Designing a nanobody against an archaeal PqqD family protein

Target, a PqqD family protein from Archaea: MLLKREDEKIIIRRGMVGNDMDGTPLLINGRGEAYRVNDTAVSLWNMCNGITFEDLYLEVLRISSGDEDDVRKSLEKMVKQFHKISVVEMKEMGRGNGGPSADRRPGMQT

Starting nanobody, numbered sequentially along the chain: QVQLQESGGGLVQPGGSLRLSCAASGFSILFYDMYWVRQAPEKGLEWVSTITALGGTTYYKDSVKGRFTVSRDNAKNTLYLQMNSLKPEDAAQYYCAKDPFIEPASEPRSLSRGQGTQVTVSS

Co-folded model of the target and the binder:
């Protein structure tokens, strides 16, 4: 089923993942600024493959042991942090141009 | 603003039990892997237990498996360590800790842990 929304934005990861010398994950934005992150941050960032916030929230909720409202609020803060450090962009989703469900967006970035 | 406050330590006999608590403020523990670490006098920090974010998978140092249980209550923003069958070698200052979610790699690492709570096991 395609999600339809009037003013939804999609969240698209930017930059790359790396590791520092002790194995700590890094997210590196398009300006070459590196940020140490935890494994959960990398997982969430990888899920930002052209996904709406609502779909990201539903996926996180499915695997989470947290309360629905707490999960939503915390995830909003995390996505805002990603945006603040320029490792995601938020774009308006064009009307009616969503891809087929069989073409998963996670495989579209390297 | 970010604070972790450990409590529940004390004096216990070998074989006894204690439950440690770690109250978090200034952030939500939901998206953080949380850790218990300990330090005995004149020793380095020793990892004890991990509980992962979201799904809550738990891991333990071999010497505490079956005796210690880590858990979290996301609604109370609190991490717990239930310690059973305590041994003299478990005596230490216990700290809860978290990895940063995001911090600039150009800055020194910021370790977030509390001041700890002392566990003493008398023989």
């Amino acid at each position: 089923m395609l999600l339809k929304r009037e003013d939804e934005k999609i969240i698209i990861r930017r930059g790359m993942v790396g590791n520092d010398m002790d194995g700590t994950p890094l997210l590196i934005n398009g300006r070459g600024e590196a940020y140490r992150v935890n494994d959960t941050a990398v997982s969430l960032w990888n899920m930002c493959n052209g996904i709406t916030f609502e779909d990201l929230y539903l996926e996180v909720l499915r695997i989470s042991s947290g309360d629905e409202d707490d999960v939503r609020k915390s995830l909003e803060k995390m996505v805002k942090q990603f945006h603040k450090i320029s490792v995601v962009e938020m774009k308006e989703m064009g009307r009616g141009n969503g891809g087929p469900s069989a073409d998963r967006r996670p495989g579209m970035q390297t | 603003q970010v604070q972790l406050q450990e409590s529940g330590g004390g004096l216990v006999q070998p074989g006894g039990s204690l439950r440690l608590s770690c109250a978090a403020s200034g952030f939500s523990i939901l998206f953080y892997d949380m850790y218990w670490v300990r330090q005995a006098p004149e020793k380095g920090l020793e990892w004890v237990s991990t509980i992962t974010a979201l799904g809550g998978t738990t891991y333990y140092k071999d010497s505490v498996k079956g005796r210690f249980t880590v858990s979290r209550d996301n609604a109370k923003n609190t991490l717990y360590l239930q310690m059973n069958s305590l041994k003299p070698e478990d005596a230490a200052q216990y700290y809860c800790a978290k990895d940063p979610f995001i911090e600039p790699a150009s800055e020194p690492r910021s370790l977030s842990r509390g001041q700890g709570t002392q566990v003493t096991v008398s023989s």

Every structure and outcome described here was predicted by computation, and none rests on a binding measurement.

1. The starting nanobody received P104I/A105I/P108V/R109Y in CDR3. All four original residues contacted target R36; P104 also lay against target Y35, A105 paired with the target backbone at A34, and R109 formed a salt bridge with target D22. The design came out far behind in the prediction and could not be placed reliably on the target. Losing two stiffening prolines and a charge pair may have unsettled the loop.

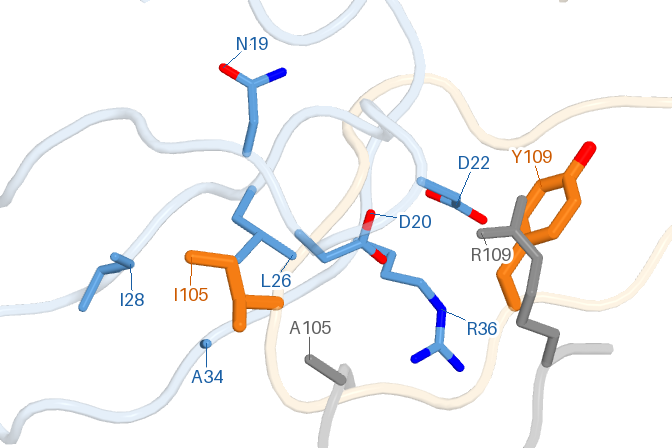
A105I/R109Y overlaid on the earlier pose near target D22, A34 and R36, with old side chains gray, new ones orange and target residues blue. These views use one predicted model apiece and draw its polar contacts as dashes; only those that persist from model to model count as bonds in the text.

2. L30Y/F31N/D33Q/F101R was also made in the starting nanobody. L30 and D33 only grazed the target, whereas F31 and F101 both rested against target L44 and M78. The result was a large predicted loss. No dependable binding mode emerged, plausibly because polar side chains had replaced two rings on a hydrophobic surface.

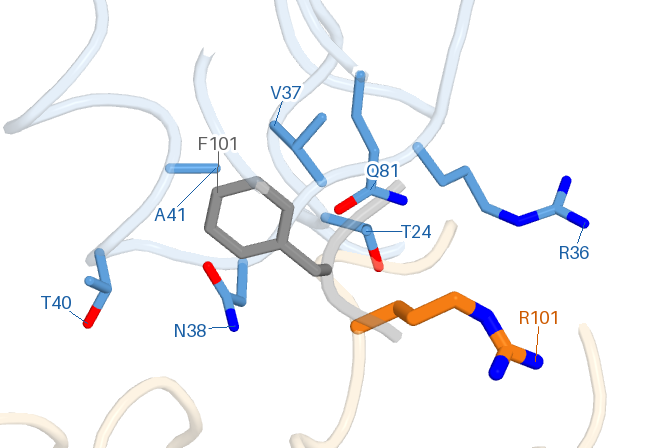
F101R superimposed on the earlier pose, near target V37, N38 and A41.

3. In L54Q/I102G/E107D, the original L54 touched target T40 and S65, I102 sat among target Y35, V37, Q81, F82 and I85, and the E107 backbone bonded to target R36. This design fell far behind the start in the prediction. Its placement was uncertain; removing nonpolar surface from two loops was a possible cause.

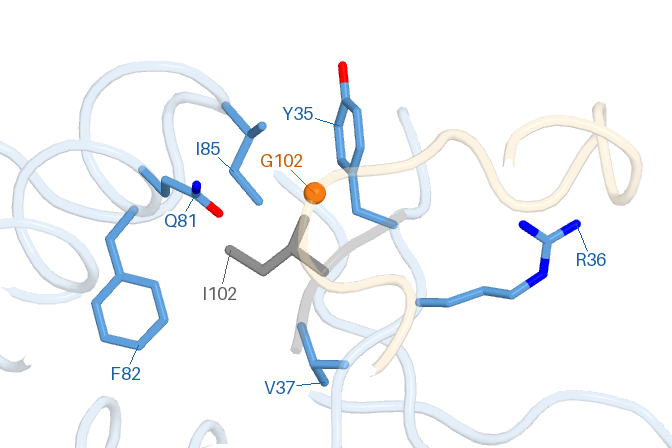
I102G beside target Y35, V37, F82 and I85.

4. D33N/P100E/I102V changed two residues that brushed target N38 and shortened the isoleucine lying between target Y35 and F82. It came out ahead in the prediction and became the running best. V102 kept target Y35, V37 and Q81, while N33 and E100 remained marginal. Elsewhere, binder D99 gained a hydrogen bond to target N38, and binder F101 and A105 reached target T40 and Y35, respectively. CDR3 may have settled more favorably, although no single mutation could be credited.

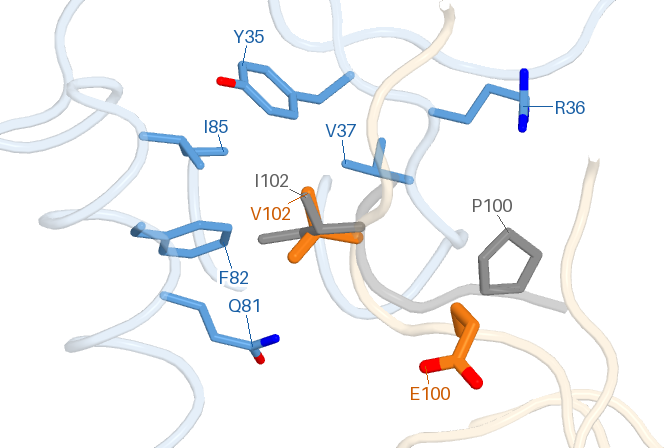
I102V and P100E with target Y35, V37 and Q81.

5. S28D/F31L/E100I/V102Q was built on design 4. The S28 backbone had bonded to target S74, F31 had nestled among target V60, V71, L75 and M78, E100 had made little contact, and V102 had covered target Y35 and V37. A large predicted loss followed, with no trustworthy complex. Losing the ring and putting an amide on a nonpolar patch may both have contributed.

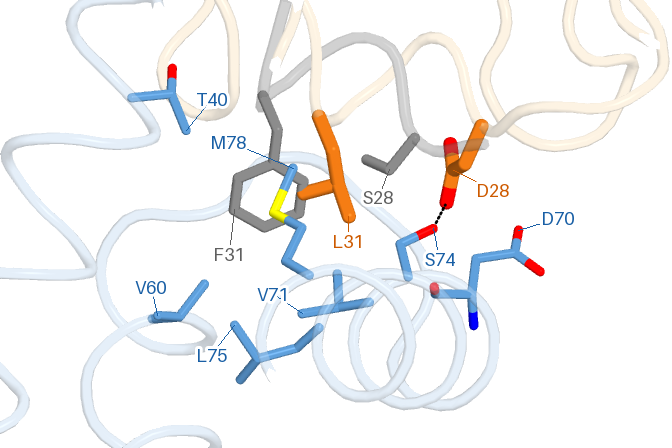
F31L and S28D near target D70, S74, L75 and M78.

6. V102G/A105M/R109S altered the valine on target V37, the alanine on target A34 and Y35, and the arginine paired with target D22. The prediction put it far behind design 4 and left its orientation unresolved. Stripping away both packing and a salt bridge probably cost CDR3 some of its hold.

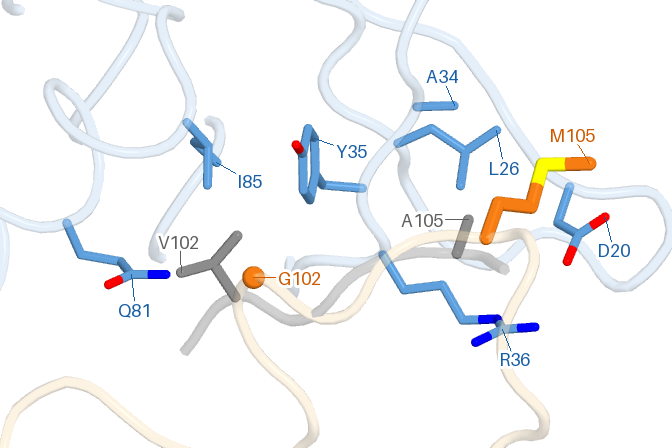
A105M and V102G alongside target A34, Y35 and R36.

7. The single mutation D99G removed a side chain that hydrogen-bonded to target N38. The prediction was essentially unchanged, and design 4 remained the running best. G99 made no lasting contact, and binder Y32 left target M78, suggesting that both interactions were dispensable here.

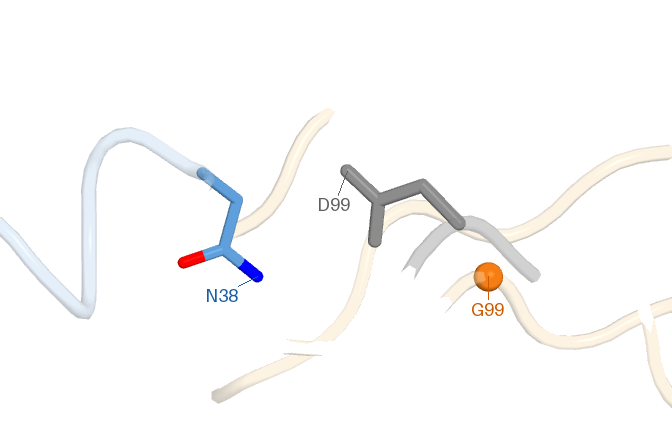
D99G next to target N38.

8. F31N, on its own, replaced the ring enclosed by target T40, V60, V71, S74, L75 and M78. It came out behind design 4 in the prediction. N31 offered only a hydrogen bond to target S74, and other contacts vanished, including the backbone bond between binder F101 and target N38. The ring apparently both filled a hydrophobic site and helped position CDR3.

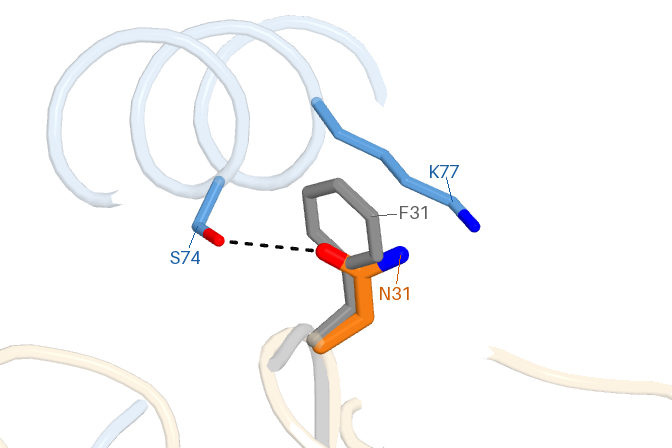
F31N near target S74 and K77, with the earlier binder overlaid on the new pose.

9. E107F changed a residue that met target R36 through its backbone. The design drew level with the running best in the prediction and was not kept. F107 made the same bond, and binder N74 gained one to target S65. A main-chain contact could plausibly survive even this very different side chain.

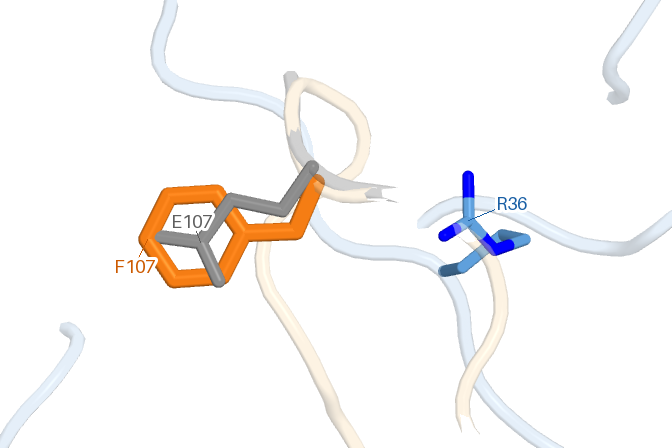
E107F beside target R36.

10. L30F enlarged a CDR1 residue that leaned on target S64. This brought a predicted gain over design 4, making design 10 the running best. F30 extended across target V60, I63 and S64. Binder S28 also settled against target D70 and V71, and the binder's framework residue N74 bonded to the backbone of target S64. The ring probably covered nonpolar helix surface that leucine had left exposed.

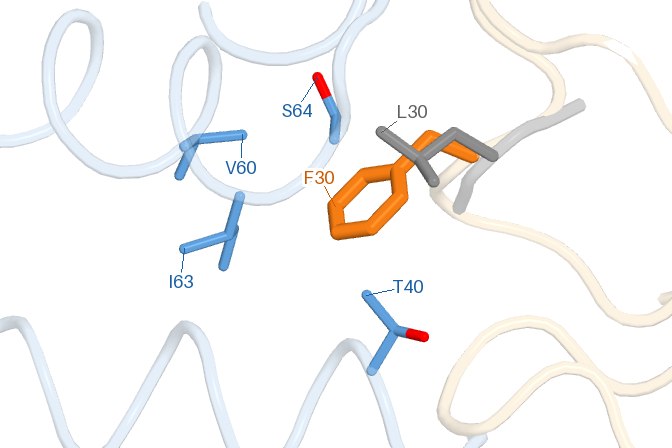
L30F with target T40, V60, I63 and S64.

11. S28T/F30L/Y32D/V102I combined two new substitutions with two reversions. S28 had contacted target D70, V71 and S74, F30 the target's V60 patch, Y32 target M78, and V102 target Y35, V37 and Q81. The predicted loss against design 10 was large. I102 reached target F82 and I85, but T28 kept only target S74, L30 touched only target V71, and D32 scarcely met the target. Thinner CDR1 packing may have outweighed the contacts gained.

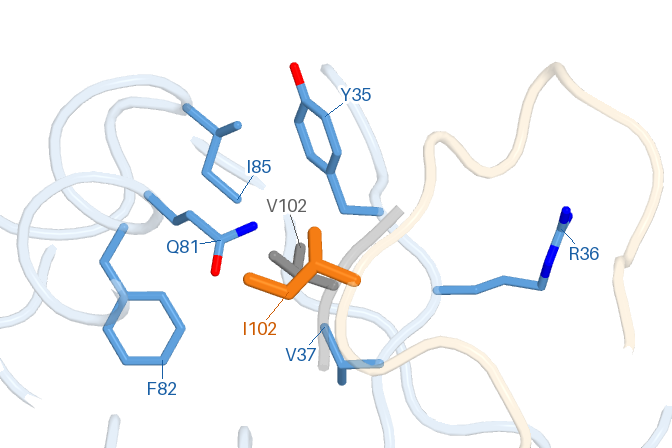
V102I among target Y35, V37, F82 and I85.

12. F30K/Y32S/E103Y replaced the rings resting on target I63 and M78, respectively, and the glutamate that formed a salt bridge with target R36. In the prediction it trailed design 10 by a wide margin. No convincing arrangement was found, perhaps because hydrophobic contact and charge pairing were removed together.

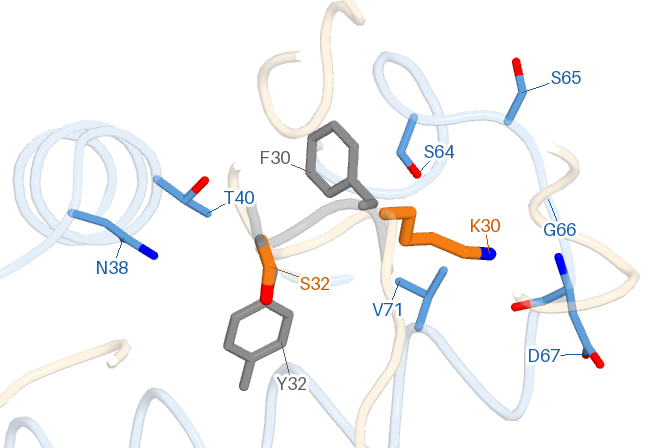
F30K and Y32S near target N38, S64 and V71.

13. F30L/Y32N/L54W/F101V involved all three loops. F30 had covered target V60, I63 and S64, Y32 target M78, and L54 target D39 and T40, while F101 had lain among target A41, L44, M78 and F82. The design came out ahead of design 10 in the prediction and became the running best. W54 spanned target T40, S43, V60, I63 and S64, and L30 touched target S64 and V71. V101 kept the backbone bond to target N38, which N32 merely skimmed. Binder S28 and N33 gained hydrogen bonds to target D70 and D39, respectively. Tryptophan seemed to take over the patch vacated by F30, though its contribution was not isolated.

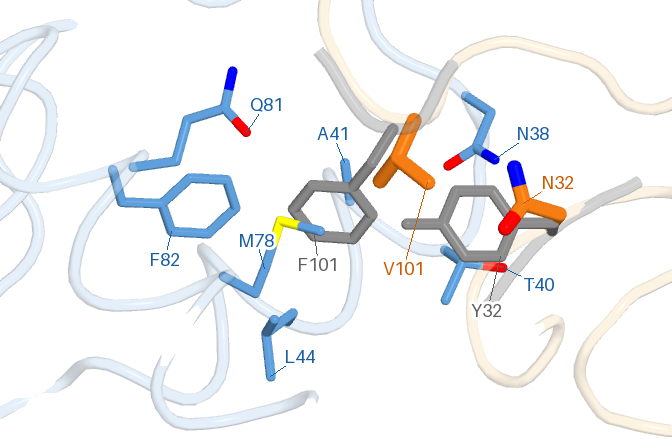
F101V and Y32N with target N38, A41, L44 and M78.

14. F31L/V101Y/E103L/R109Y changed two residues lying on target M78 and the two that formed salt bridges with target R36 and D22. It finished far behind design 13 in the prediction. L31 touched only target L75. Y101 and L103 retained their backbone bonds, and Y109 hydrogen-bonded to target D22 and T24, but both salt bridges were gone. Hydrogen bonds apparently could not make up for the lost packing and charge pairs.

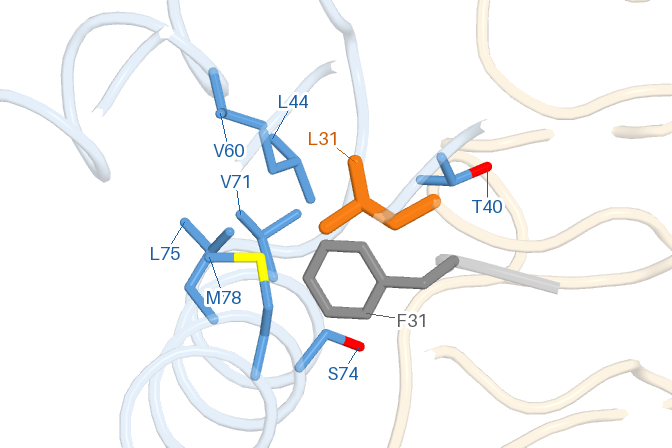
F31L among target T40, S74, L75 and M78.

15. Before W54S/V101T/P104N/R109E, W54 covered the target's V60 patch, V101 touched target A41 and M78, P104 lay on target Y35, and R109 paired with target D22. The mutations produced a large predicted loss and no well-defined complex. Three packing residues had become polar, and the new glutamate may have been repelled by target D22.

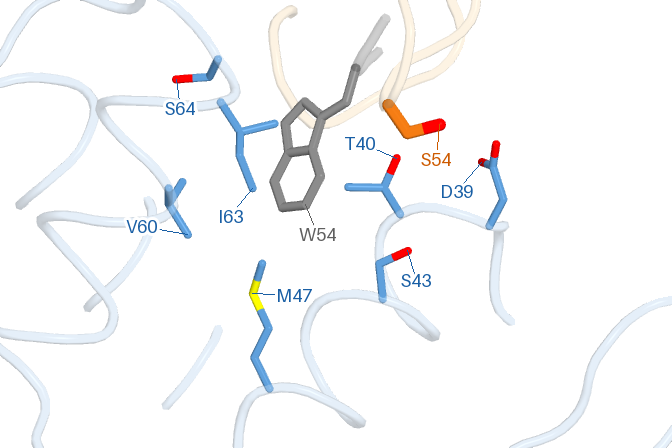
W54S overlaid on the earlier pose, near target T40, S43, V60 and I63.

16. E100T/P104L/E107S altered a glancing contact with target N38, the proline on target Y35 and a residue whose backbone bonded to target R36. The prediction placed it far behind design 13. The new residues made much the same contacts, so these did not explain the result, although binder S28, N33 and N74 lost hydrogen bonds elsewhere.

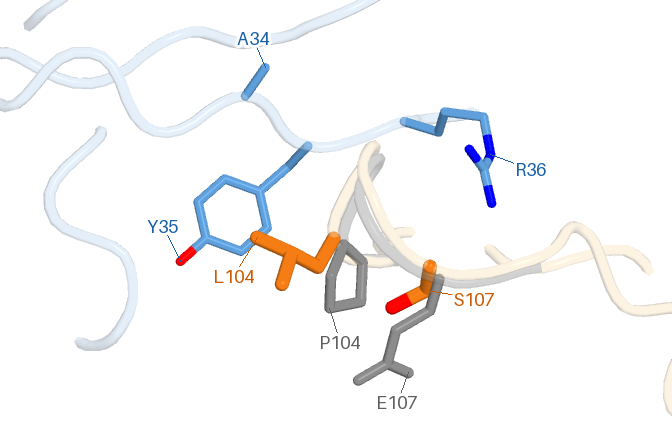
P104L and E107S beside target A34, Y35 and R36.

17. In L30F/F31Y/D99F, the replaced L30 had touched target S64 and V71, F31 the target's site around L75 and M78, and D99 target N38. A large predicted loss resulted, and the binder found no reliable position. The tyrosine hydroxyl may have suited that nonpolar site poorly, and F30, favorable earlier, might now have competed with binder W54 for the same surface.

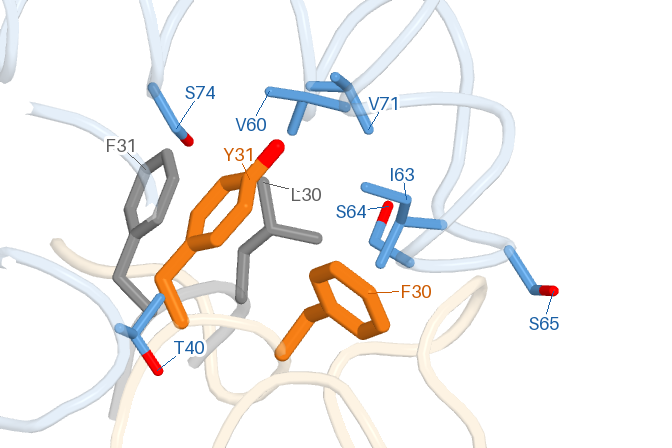
F31Y and L30F superimposed on the earlier pose, near target V60, I63, V71 and S74.

18. V102Y alone enlarged the valine resting on target Y35 and V37. It came out far behind design 13 in the prediction. Y102 left target Y35, reached target Q81 and F82, and paired with the target backbone at R36. Meanwhile, binder S28 and N33 lost hydrogen bonds, and binder F31 left target T40. Accommodating the ring probably shifted the nanobody, adding local contacts at the expense of CDR1.

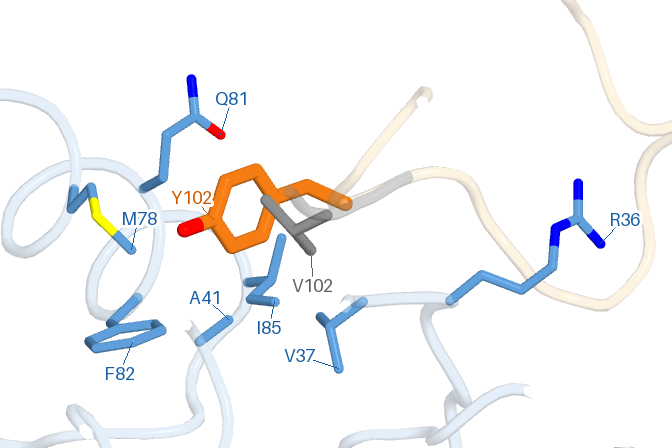
V102Y with target R36, V37, Q81 and F82.

Design 13 was the best overall, far ahead of the start in the prediction and with a confidently modelled interface. It carried Y32N/D33N/L54W/P100E/F101V/I102V, position 30 having returned to leucine.

Final sequence: QVQLQESGGGLVQPGGSLRLSCAASGFSILFNNMYWVRQAPEKGLEWVSTITAWGGTTYYKDSVKGRFTVSRDNAKNTLYLQMNSLKPEDAAQYYCAKDEVVEPASEPRSLSRGQGTQVTVSS

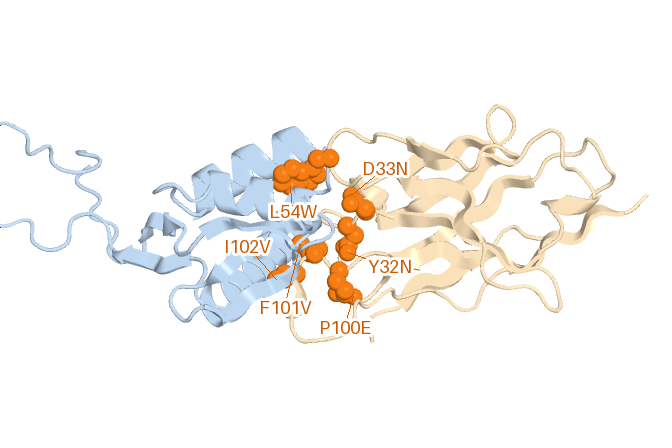
The final complex, with the target pale blue, the binder pale orange and side chains that differ from the start as orange spheres.

The predictions favored a binder that covered the target's nonpolar helix surfaces with aromatic rings. Phenylalanine at binder position 31, against target L75 and M78, had direct support from a single mutation. The target's V60 and I63 patch suited another ring, either binder F30 or, in the best design, W54.

They also favored a CDR3 whose backbone paired with target A34, R36 and N38. In the best design, this loop had compact nonpolar residues at V101, V102, P104 and A105, while E103 and R109 complemented the charges of target R36 and D22. Evidence for those salt bridges came only from combined mutations. Binder positions 99 and 107 each tolerated a very different side chain.

The clearest changes to avoid were a small polar residue at binder position 31 and a bulky ring at 102. With less certainty, the predictions also disfavored glycine or glutamine at 102, replacing P104, and giving up the charges at 103 and 109.